# Tuning a nanobody against a PF11823 family protein

The target is a PF11823 family protein from the Terrabacteria group, and the sequence may cover just one domain.

Target sequence: MRYVALFYSHFGAIRFHGLCQKAGWSARMGPVPRALSSSCGTCVRYEGERPCPVPTMPEEVEGIFEEEEEGYRKVFARED

Starting nanobody, numbered sequentially along the chain: QVQLVESGGGLVQAGGSLRLSCAASGSELSKYTMGWYRQAPGKQREVVATSSTGGTLKYADSVKGRFTISRDNDKNTVDLQMNNLKPEDTADYYCRATEKLRGGVKFFYWGQGTQVTVSS

Structure prediction before any mutation:
């Protein structure tokens, strides 16, 4: 499945990108899509069997969306 | 990981009724807030009805009095009874399970959807 992860900080994006690479997942950093809203302007687009490459969701992850043919659907969020 | 499969969609005339069903596998529905969502062509996906783990039911204003969400724990399903259907109800209908975990995090699990078309 194809995902977009959003972060509270750019450093969170760098760390998550590294975790994806370590898991052997295809991952790219880039600008947050206009349809999505994030605390920082950098997202990670990646492919994997599940939303997170590690057992525990990193604290820097603000949300995760699954990419659809037209748009995005939320698969992970935090309560405020 | 819960997997969800919707069924019961189809073509119906205005004023008619349909019952959608969402069958869950891989986990018990009692763990989740369950919801029905819909998306019309060119529109954003919107909530239709939800059933919390505590039994609280909520409905979008546009469907109140016409739609009823219900659970069947024995069959591990959540249904949406849709009465007095209108052309405006035409959409893809999706089942969603929300899992709340420690630390204030949520995971959302989606079905593939079932199409409802209401003709005038």
């Amino acid at each position: 499945m194809r995902y977009v992860a959003l972060f509270y900080s750019h450093f969170g994006a760098i760390r998550f990108h590294g975790l994806c690479q370590k898991a052997g997942w295809s991952a790219r950093m880039g600008p947050v899509p206009r349809a999505l809203s994030s605390s920082c302007g950098t997202c990670v687009r990646y492919e994997g069997e599940r939303p997170c490459p590690v057992p525990t969701m990193p604290e820097e992850v603000e949300g995760i969306f699954e990419e659809e043919e037209e748009g995005y659907r939320k698969v992970f969020a935090r309560e405020d | 990981q819960v997997q969800l499969v919707e069924s019961g969609g189809g073509l119906v005339q205005a004023g008619g009724s349909l019952r959608l069903s969402c069958a869950a596998s891989g986990s018990e529905l009692s763990k989740y807030t369950m919801g029905w969502y819909r998306q019309a062509p060119g529109k954003q996906r919107e909530v239709v009805a939800t059933s919390s783990t505590g039994g609280t039911l909520k409905y979008a204003d546009s469907v109140k009095g016409r739609f009823t969400i219900s659970r069947d724990n024995d069959k591990n399903t959540v249904d949406l009874q849709m009465n007095n259907l209108k052309p405006e109800d035409t959409a893809d209908y999706y089942c969603r399970a929300t899992e709340k975990l420690r630390g204030g995090v949520k995971f959302f699990y989606w079905g593939q959807g079932t199409q409802v078309t209401v003709s005038s």

Every structure and binding change here was predicted by a computational model, not measured.

## Trial 1: Lys100Arg/Gly104Asp

Both changes fell in the binder's CDR3 loop, where Lys100 formed a salt bridge with target Glu79 and Gly104 made a backbone hydrogen bond to the same residue. Predicted binding was severely impaired.

The model could not place the variant reliably. Arginine kept the positive charge, while aspartate may have been repelled by Glu79, but the two effects could not be separated.

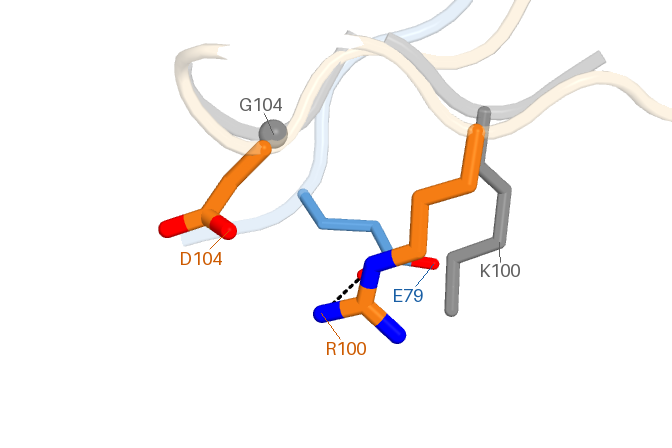
Lys100Arg/Gly104Asp near target Glu79, with old side chains in gray, new ones in orange and target residues in blue. Here and below, any dashes link polar atoms that lie close in one sampled model; the text follows the consensus of the predictions, so the two can differ.

## Trial 2: Gly104Tyr/Phe108Trp

Alongside Gly104, this trial changed binder Phe108, a CDR3 residue that lay along the target strand from Lys74 to Ala77 and paired its backbone with Val75. The pair shifted predicted binding sharply for the worse.

No trustworthy pose emerged. Both changes added bulk where the backbones met, so either could have pushed the chains apart.

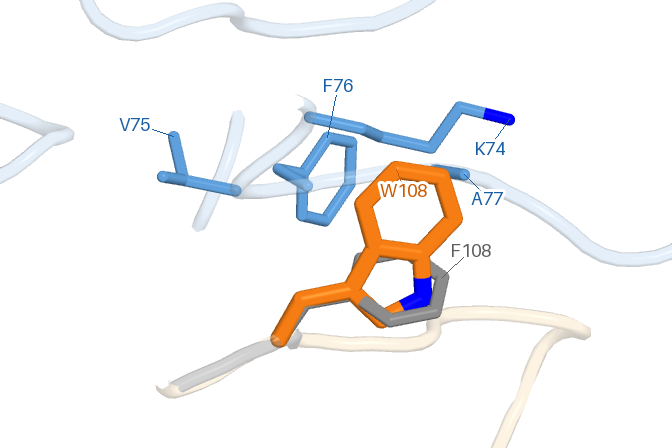
Phe108Trp overlaid on the parent's pose, beside target Lys74 to Ala77.

## Trial 3: Gly104Glu

This time Gly104, the backbone partner of target Glu79, was changed alone. Predicted affinity worsened greatly.

The binding mode became uncertain, so a change here was enough to upset the model. Glycine can adopt backbone angles that other residues resist, and a long acidic side chain probably suited neither the loop's shape nor the nearby target Glu79 and Asp80.

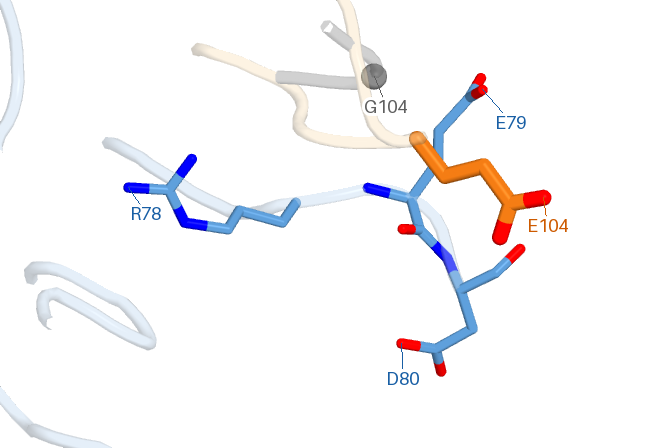
Gly104Glu overlaid on the parent's pose, near target Arg78, Glu79 and Asp80.

## Trial 4: Gly104Arg/Phe108Trp

Arginine replaced the glycine beside target Glu79, and tryptophan again replaced the phenylalanine along the target strand. The model rated this binder far looser than the parent.

It found no dependable pose. A positive charge at 104 fared no better than a negative one, hinting that size mattered, although Trp108 clouded the comparison.

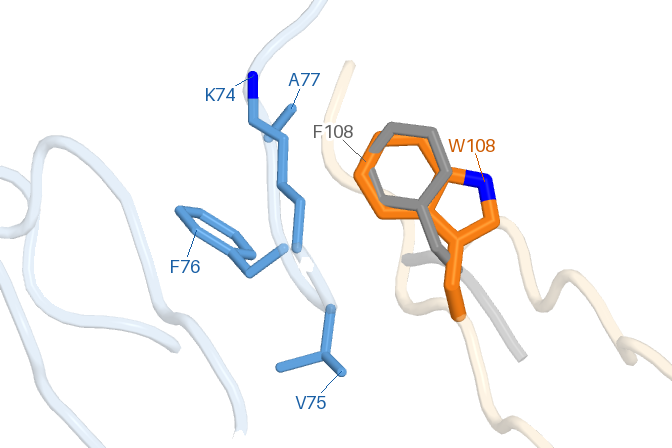
Phe108Trp beside target Lys74, Val75, Phe76 and Ala77.

## Trial 5: Val105Gly

Binder Val105, in CDR3, rested against target Phe76 and Arg78. Removing its side chain enhanced predicted binding, and this variant became the parent.

Gly105 only grazed target Phe76, Ala77 and Arg78. Binder Gly104 also lost its hydrogen bond to Glu79, and binder Lys106 no longer leaned on that residue. These losses do not explain the gain, though a more flexible loop may have settled with less strain.

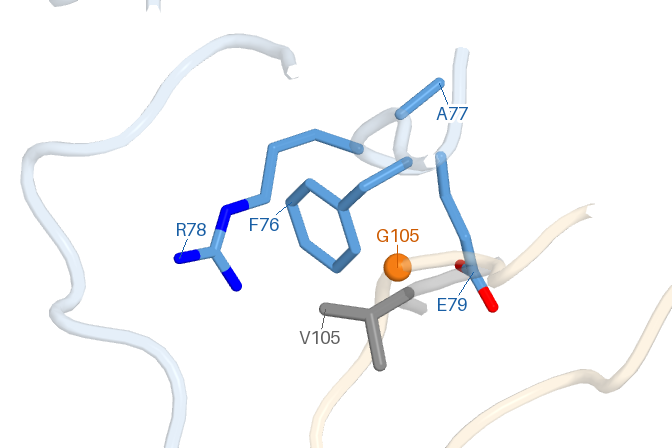
Val105Gly beside target Phe76 to Glu79.

## Trial 6: Lys106Gly/Phe108Asn

In CDR3, binder Lys106 and Phe108 made backbone hydrogen bonds with target Ala77 and Val75, respectively. Replacing both moved predicted binding strongly in the wrong direction.

The model could not settle on a complex. Backbone pairing remained chemically possible, but a third consecutive glycine may have left the loop too floppy, and polar asparagine gave up phenylalanine's hydrophobic cover of the strand.

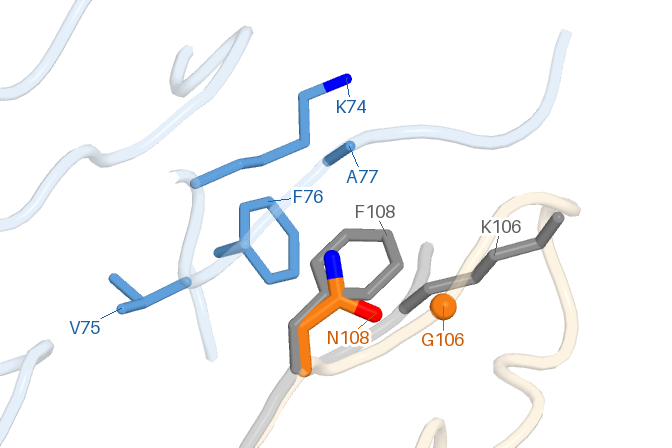
Lys106Gly/Phe108Asn overlaid on the parent's pose, along target Lys74 to Ala77.

## Trial 7: Lys106Phe/Phe107Tyr

Binder Lys106 held target Ala77 through its backbone, while its CDR3 neighbor Phe107 nestled against target Pro51, Met57 and Phe76. Predicted affinity improved greatly, and both changes were carried forward.

Phe106 kept the backbone bond and spread its ring over target Arg78, Glu79 and Asp80. Tyr107 retained the old contacts, and binder Arg96 gained a salt bridge with Asp80. Charged residues also have nonpolar carbons, and a flat ring lying across them may have steadied this end of the target. The new contacts pointed toward Phe106, but this trial did not isolate it.

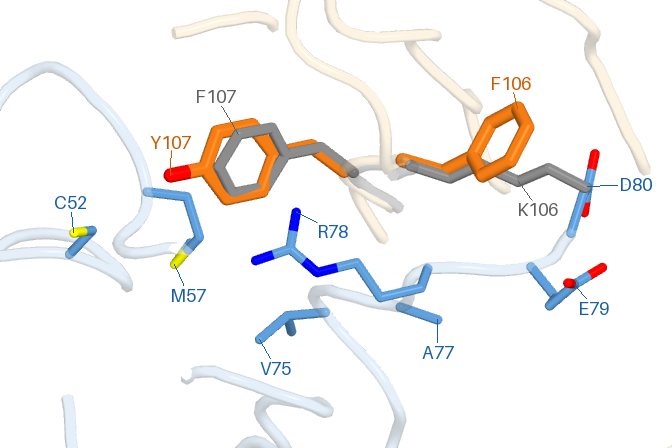
Lys106Phe/Phe107Tyr with target Cys52, Met57, Val75 and Ala77 to Asp80.

## Trial 8: Gly104Ser

In the new parent, binder Gly104 only brushed target Arg78. With serine there, the binder was predicted to be about on par with the parent, which kept its glycine.

Ser104 made a hydrogen bond involving the backbone with Arg78, to no net benefit. The position apparently had room for a small side chain, at least in this remodelled loop.

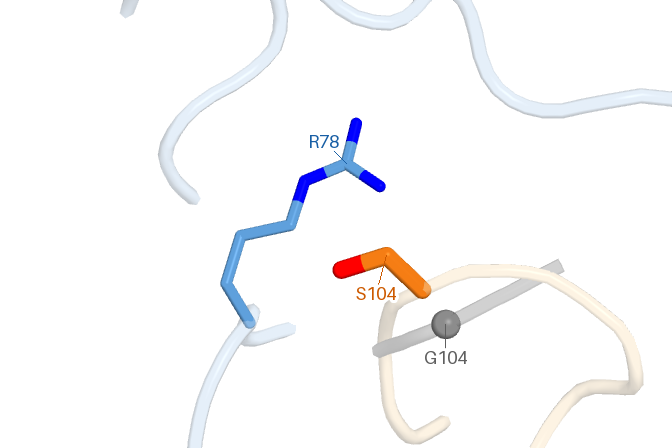
Gly104Ser next to target Arg78.

## Trial 9: Arg96His/Thr98Val

Near the start of CDR3, binder Arg96 formed the salt bridge with target Asp80, and Thr98 made slight contact with it. Changing both impaired predicted binding.

Neither new residue kept a steady hold on the target. Histidine is shorter than arginine and mostly uncharged, and valine lacks threonine's hydroxyl, so Asp80 was probably left short of polar partners.

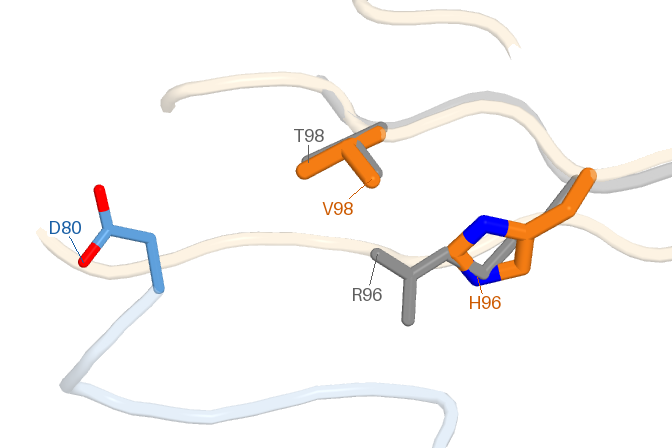
Arg96His/Thr98Val near target Asp80.

## Trial 10: Thr98Ser/Phe108Leu

Binder Thr98 skimmed target Asp80, while Phe108 covered Lys74 to Ala77 and by now reached Asp80 too. The two changes shifted predicted binding favorably, giving a new parent.

Ser98 hydrogen-bonded to Asp80. Leu108 touched only target Lys74 and Val75 but preserved the backbone pairing with Val75. In the binder's framework, Arg45 lost both a salt bridge with target Glu68 and a like-charge encounter with target Arg73. The smaller side chains may have let Asp80 tuck in, though neither could be credited alone.

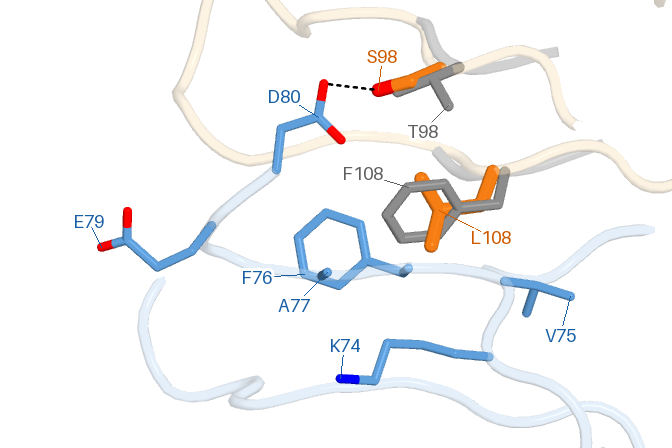
Thr98Ser/Phe108Leu with target Lys74 to Ala77, Glu79 and Asp80.

## Trial 11: Gly105Asp/Tyr107Arg

Binder Gly105 passed lightly over target Phe76 to Arg78, and Tyr107 sat against Pro51, Met57 and Phe76. Predicted affinity fell steeply.

No reliable pose remained. Both changes brought charge close to target Phe76, and burying charge against a nonpolar surface is usually costly. Aspartate also restored a side chain where removing one had helped.

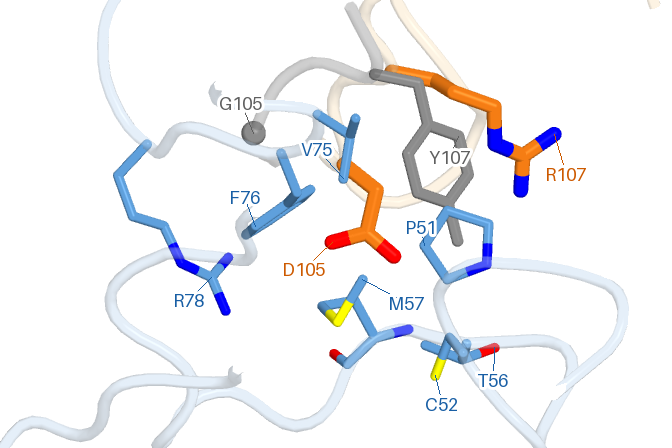
Gly105Asp/Tyr107Arg overlaid on the parent's pose, near target Pro51, Met57, Phe76 and Arg78.

## Trial 12: Leu101Met/Phe106Leu

Binder Leu101, in CDR3, touched target Phe76, while Phe106 covered Arg78 to Asp80. The variant was predicted to bind more loosely than the parent.

Met101 still met Phe76. Leu106 kept the backbone bond to Ala77, but its side chain reached only Asp80, and binder Ser98 lost its bond to that residue. New backbone hydrogen bonds, from binder Arg102 to target Met57 and from binder Gly103 and Gly104 to target Arg78, did not compensate. Losing the ring was the likelier cause, although Met101 may have contributed.

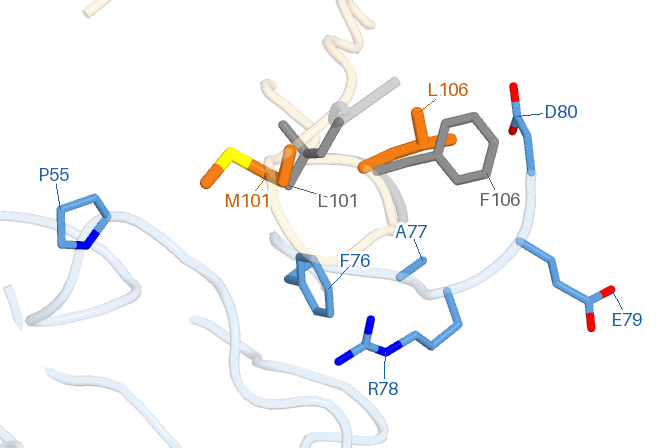
Leu101Met/Phe106Leu with target Pro55 and Phe76 to Asp80.

## Trial 13: Phe106Ser/Tyr107Leu

This trial replaced both the binder ring lying over target Arg78 to Asp80 and the one facing Pro51, Met57 and Phe76. The modelled result was weaker binding.

Ser106 retained only the backbone bond to Ala77, and Leu107 reached Pro51 and Phe76 but not Met57. The smaller residues seemed able to preserve the pose while covering less of the target.

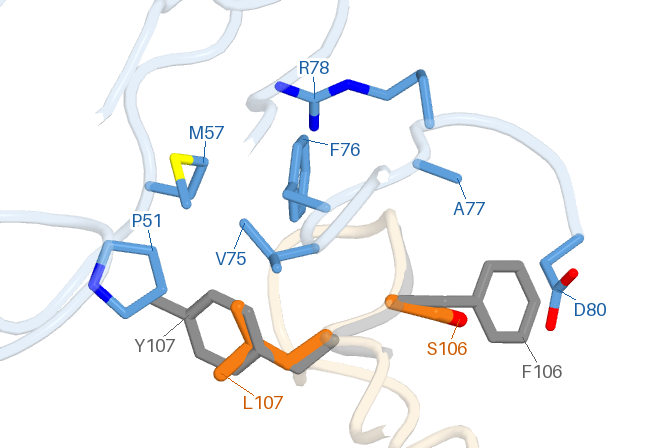
Phe106Ser/Tyr107Leu with target Pro51, Met57, Val75 to Arg78 and Asp80.

## Trial 14: Phe106Trp/Tyr107Pro

The same binder rings were changed again, Phe106 from its seat over target Arg78 to Asp80 and Tyr107 from the nonpolar patch. Predicted binding took a large unfavorable turn.

The model offered no credible placement. Proline restricts the backbone and may have distorted the segment pairing with the target strand. Tryptophan could also have been too large, but it was not tested alone.

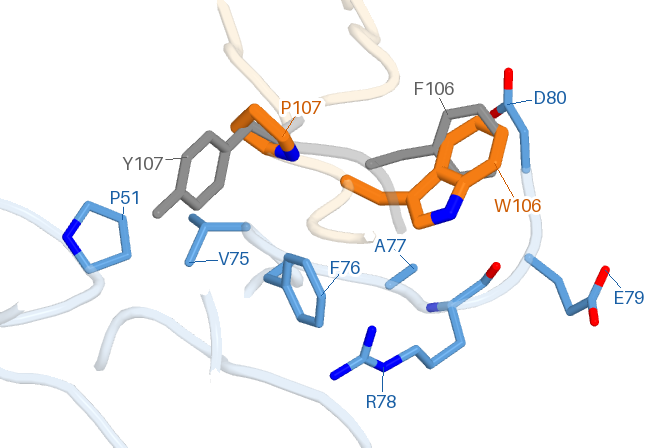
Phe106Trp/Tyr107Pro overlaid on the parent's pose, near target Pro51 and Val75 to Asp80.

## Trial 15: Gly104Arg

Binder Gly104, now in glancing contact with target Phe76 and Arg78, was changed to arginine by itself. Predicted affinity worsened dramatically.

The pose was again unresolved. Repulsion from Arg78 was possible, but variants with acidic or aromatic residues here had also fared badly, while serine was tolerated. Limited room or a constrained turn better fitted the whole series.

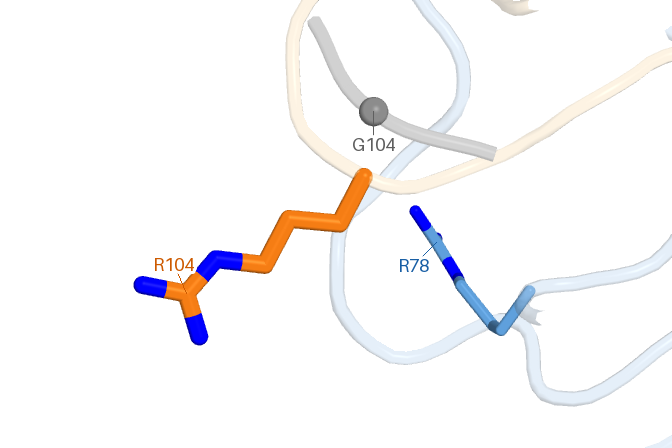
Gly104Arg overlaid on the parent's pose, next to target Arg78.

## Trial 16: Tyr107Arg

Binder Tyr107, which faced target Pro51, Met57 and Phe76, was the only residue changed. The model judged the variant much looser than the parent.

It could not dock the binder with any certainty, so Arg107 alone was enough to reproduce the outcome of trial 11. Phenylalanine, tyrosine and leucine had all held a pose here, suggesting that the patch needed a hydrophobic partner.

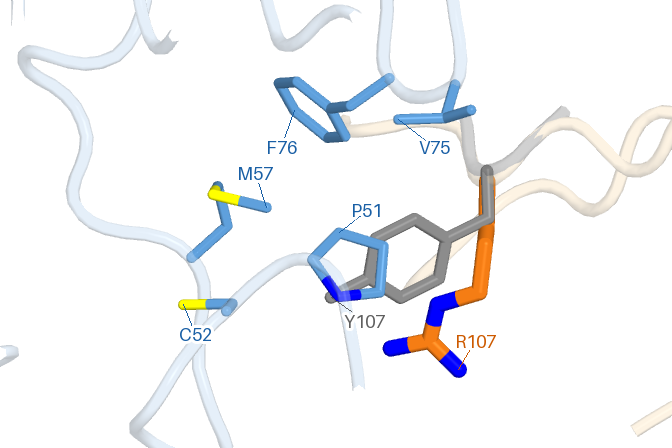
Tyr107Arg overlaid on the parent's pose, near target Pro51, Cys52, Met57, Val75 and Phe76.

## Trial 17: Phe106Lys

Binder Phe106, spanning target Arg78 to Asp80, was returned to its original lysine. Predicted binding suffered a large impairment.

Lys106 kept the backbone bond to Ala77, touched Ala77 and Asp80, and even formed a salt bridge with Asp80. However, it left Arg78 and Glu79 uncovered, and binder Ser98 lost its hydrogen bond. This single change supported a major role for Phe106 in trial 7, with the ring apparently worth more than the added charge pair.

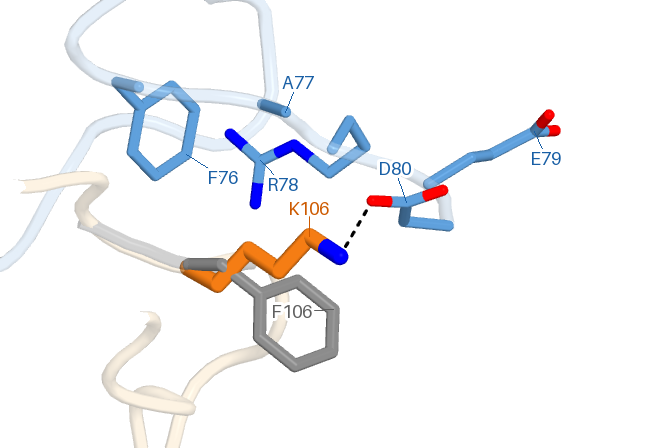
Phe106Lys beside target Phe76 to Asp80.

## Trial 18: Gly105Ala/Phe106Ser

Binder Gly105 lightly touched target Phe76 to Arg78, next to the Phe106 ring over Arg78 to Asp80. Together, the changes shifted predicted binding far below the parent's.

Ala105 pressed against Phe76 and Arg78, and Ser106 kept only its backbone bond. Binder Gly104 regained its bond to Glu79, while binder Arg96 and Ser98 both let go of Asp80. This resembled the starting arrangement, suggesting that a side chain at 105, loss of the ring, or both had pulled the loop back toward it.

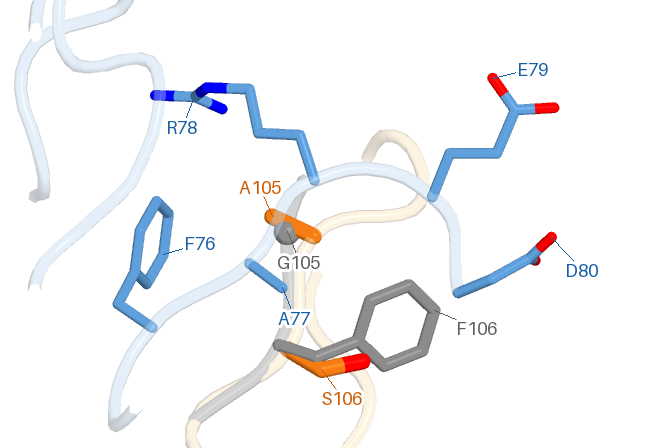
Gly105Ala/Phe106Ser beside target Phe76 to Asp80.

## The best design and what the target wants

The best design came from trial 10 and carried Thr98Ser/Val105Gly/Lys106Phe/Phe107Tyr/Phe108Leu. It was predicted to bind far better than the starting nanobody, with a confidently modelled interface.

Final sequence: QVQLVESGGGLVQAGGSLRLSCAASGSELSKYTMGWYRQAPGKQREVVATSSTGGTLKYADSVKGRFTISRDNDKNTVDLQMNNLKPEDTADYYCRASEKLRGGGFYLYWGQGTQVTVSS

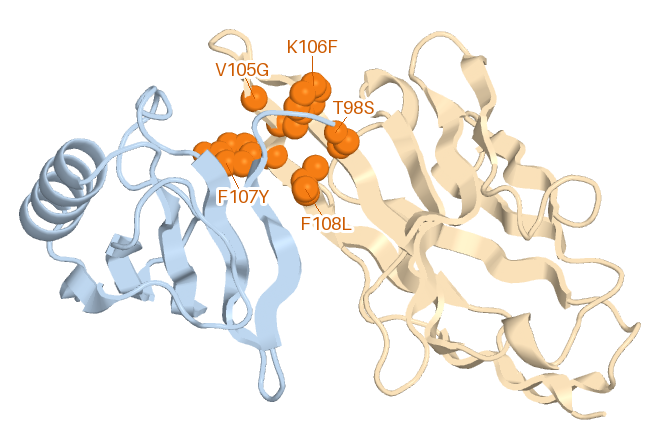
The whole final complex, with the target in pale blue, the binder in pale orange and side chains that differ from the start as orange spheres.

The predictions favor a binder that runs along the target's Arg73 to Ala77 strand. Binder positions 106 and 108 pair their backbones with Ala77 and Val75, while framework Trp110 rests against Arg73 and hydrogen-bonds to the backbone of Lys74.

On that foundation, they favor phenylalanine at 106 to cover target Arg78 to Asp80, and an aromatic residue at 107 for the patch of Pro51, Met57 and Phe76, with binder Leu101 also against Phe76. Leucine suits 108, at least alongside Ser98, and target Asp80 is best served by binder Arg96 and Ser98. The turn does best with glycine at 105 and glycine or serine at 104.

The predictions argue against large or charged residues at 104, arginine at 107 and lysine at 106. Proline at 107 and tryptophan or asparagine at 108 are also suspect, though they appeared only in paired changes. Extra hydrogen bonds and salt bridges did not make up for losing the ring at 106.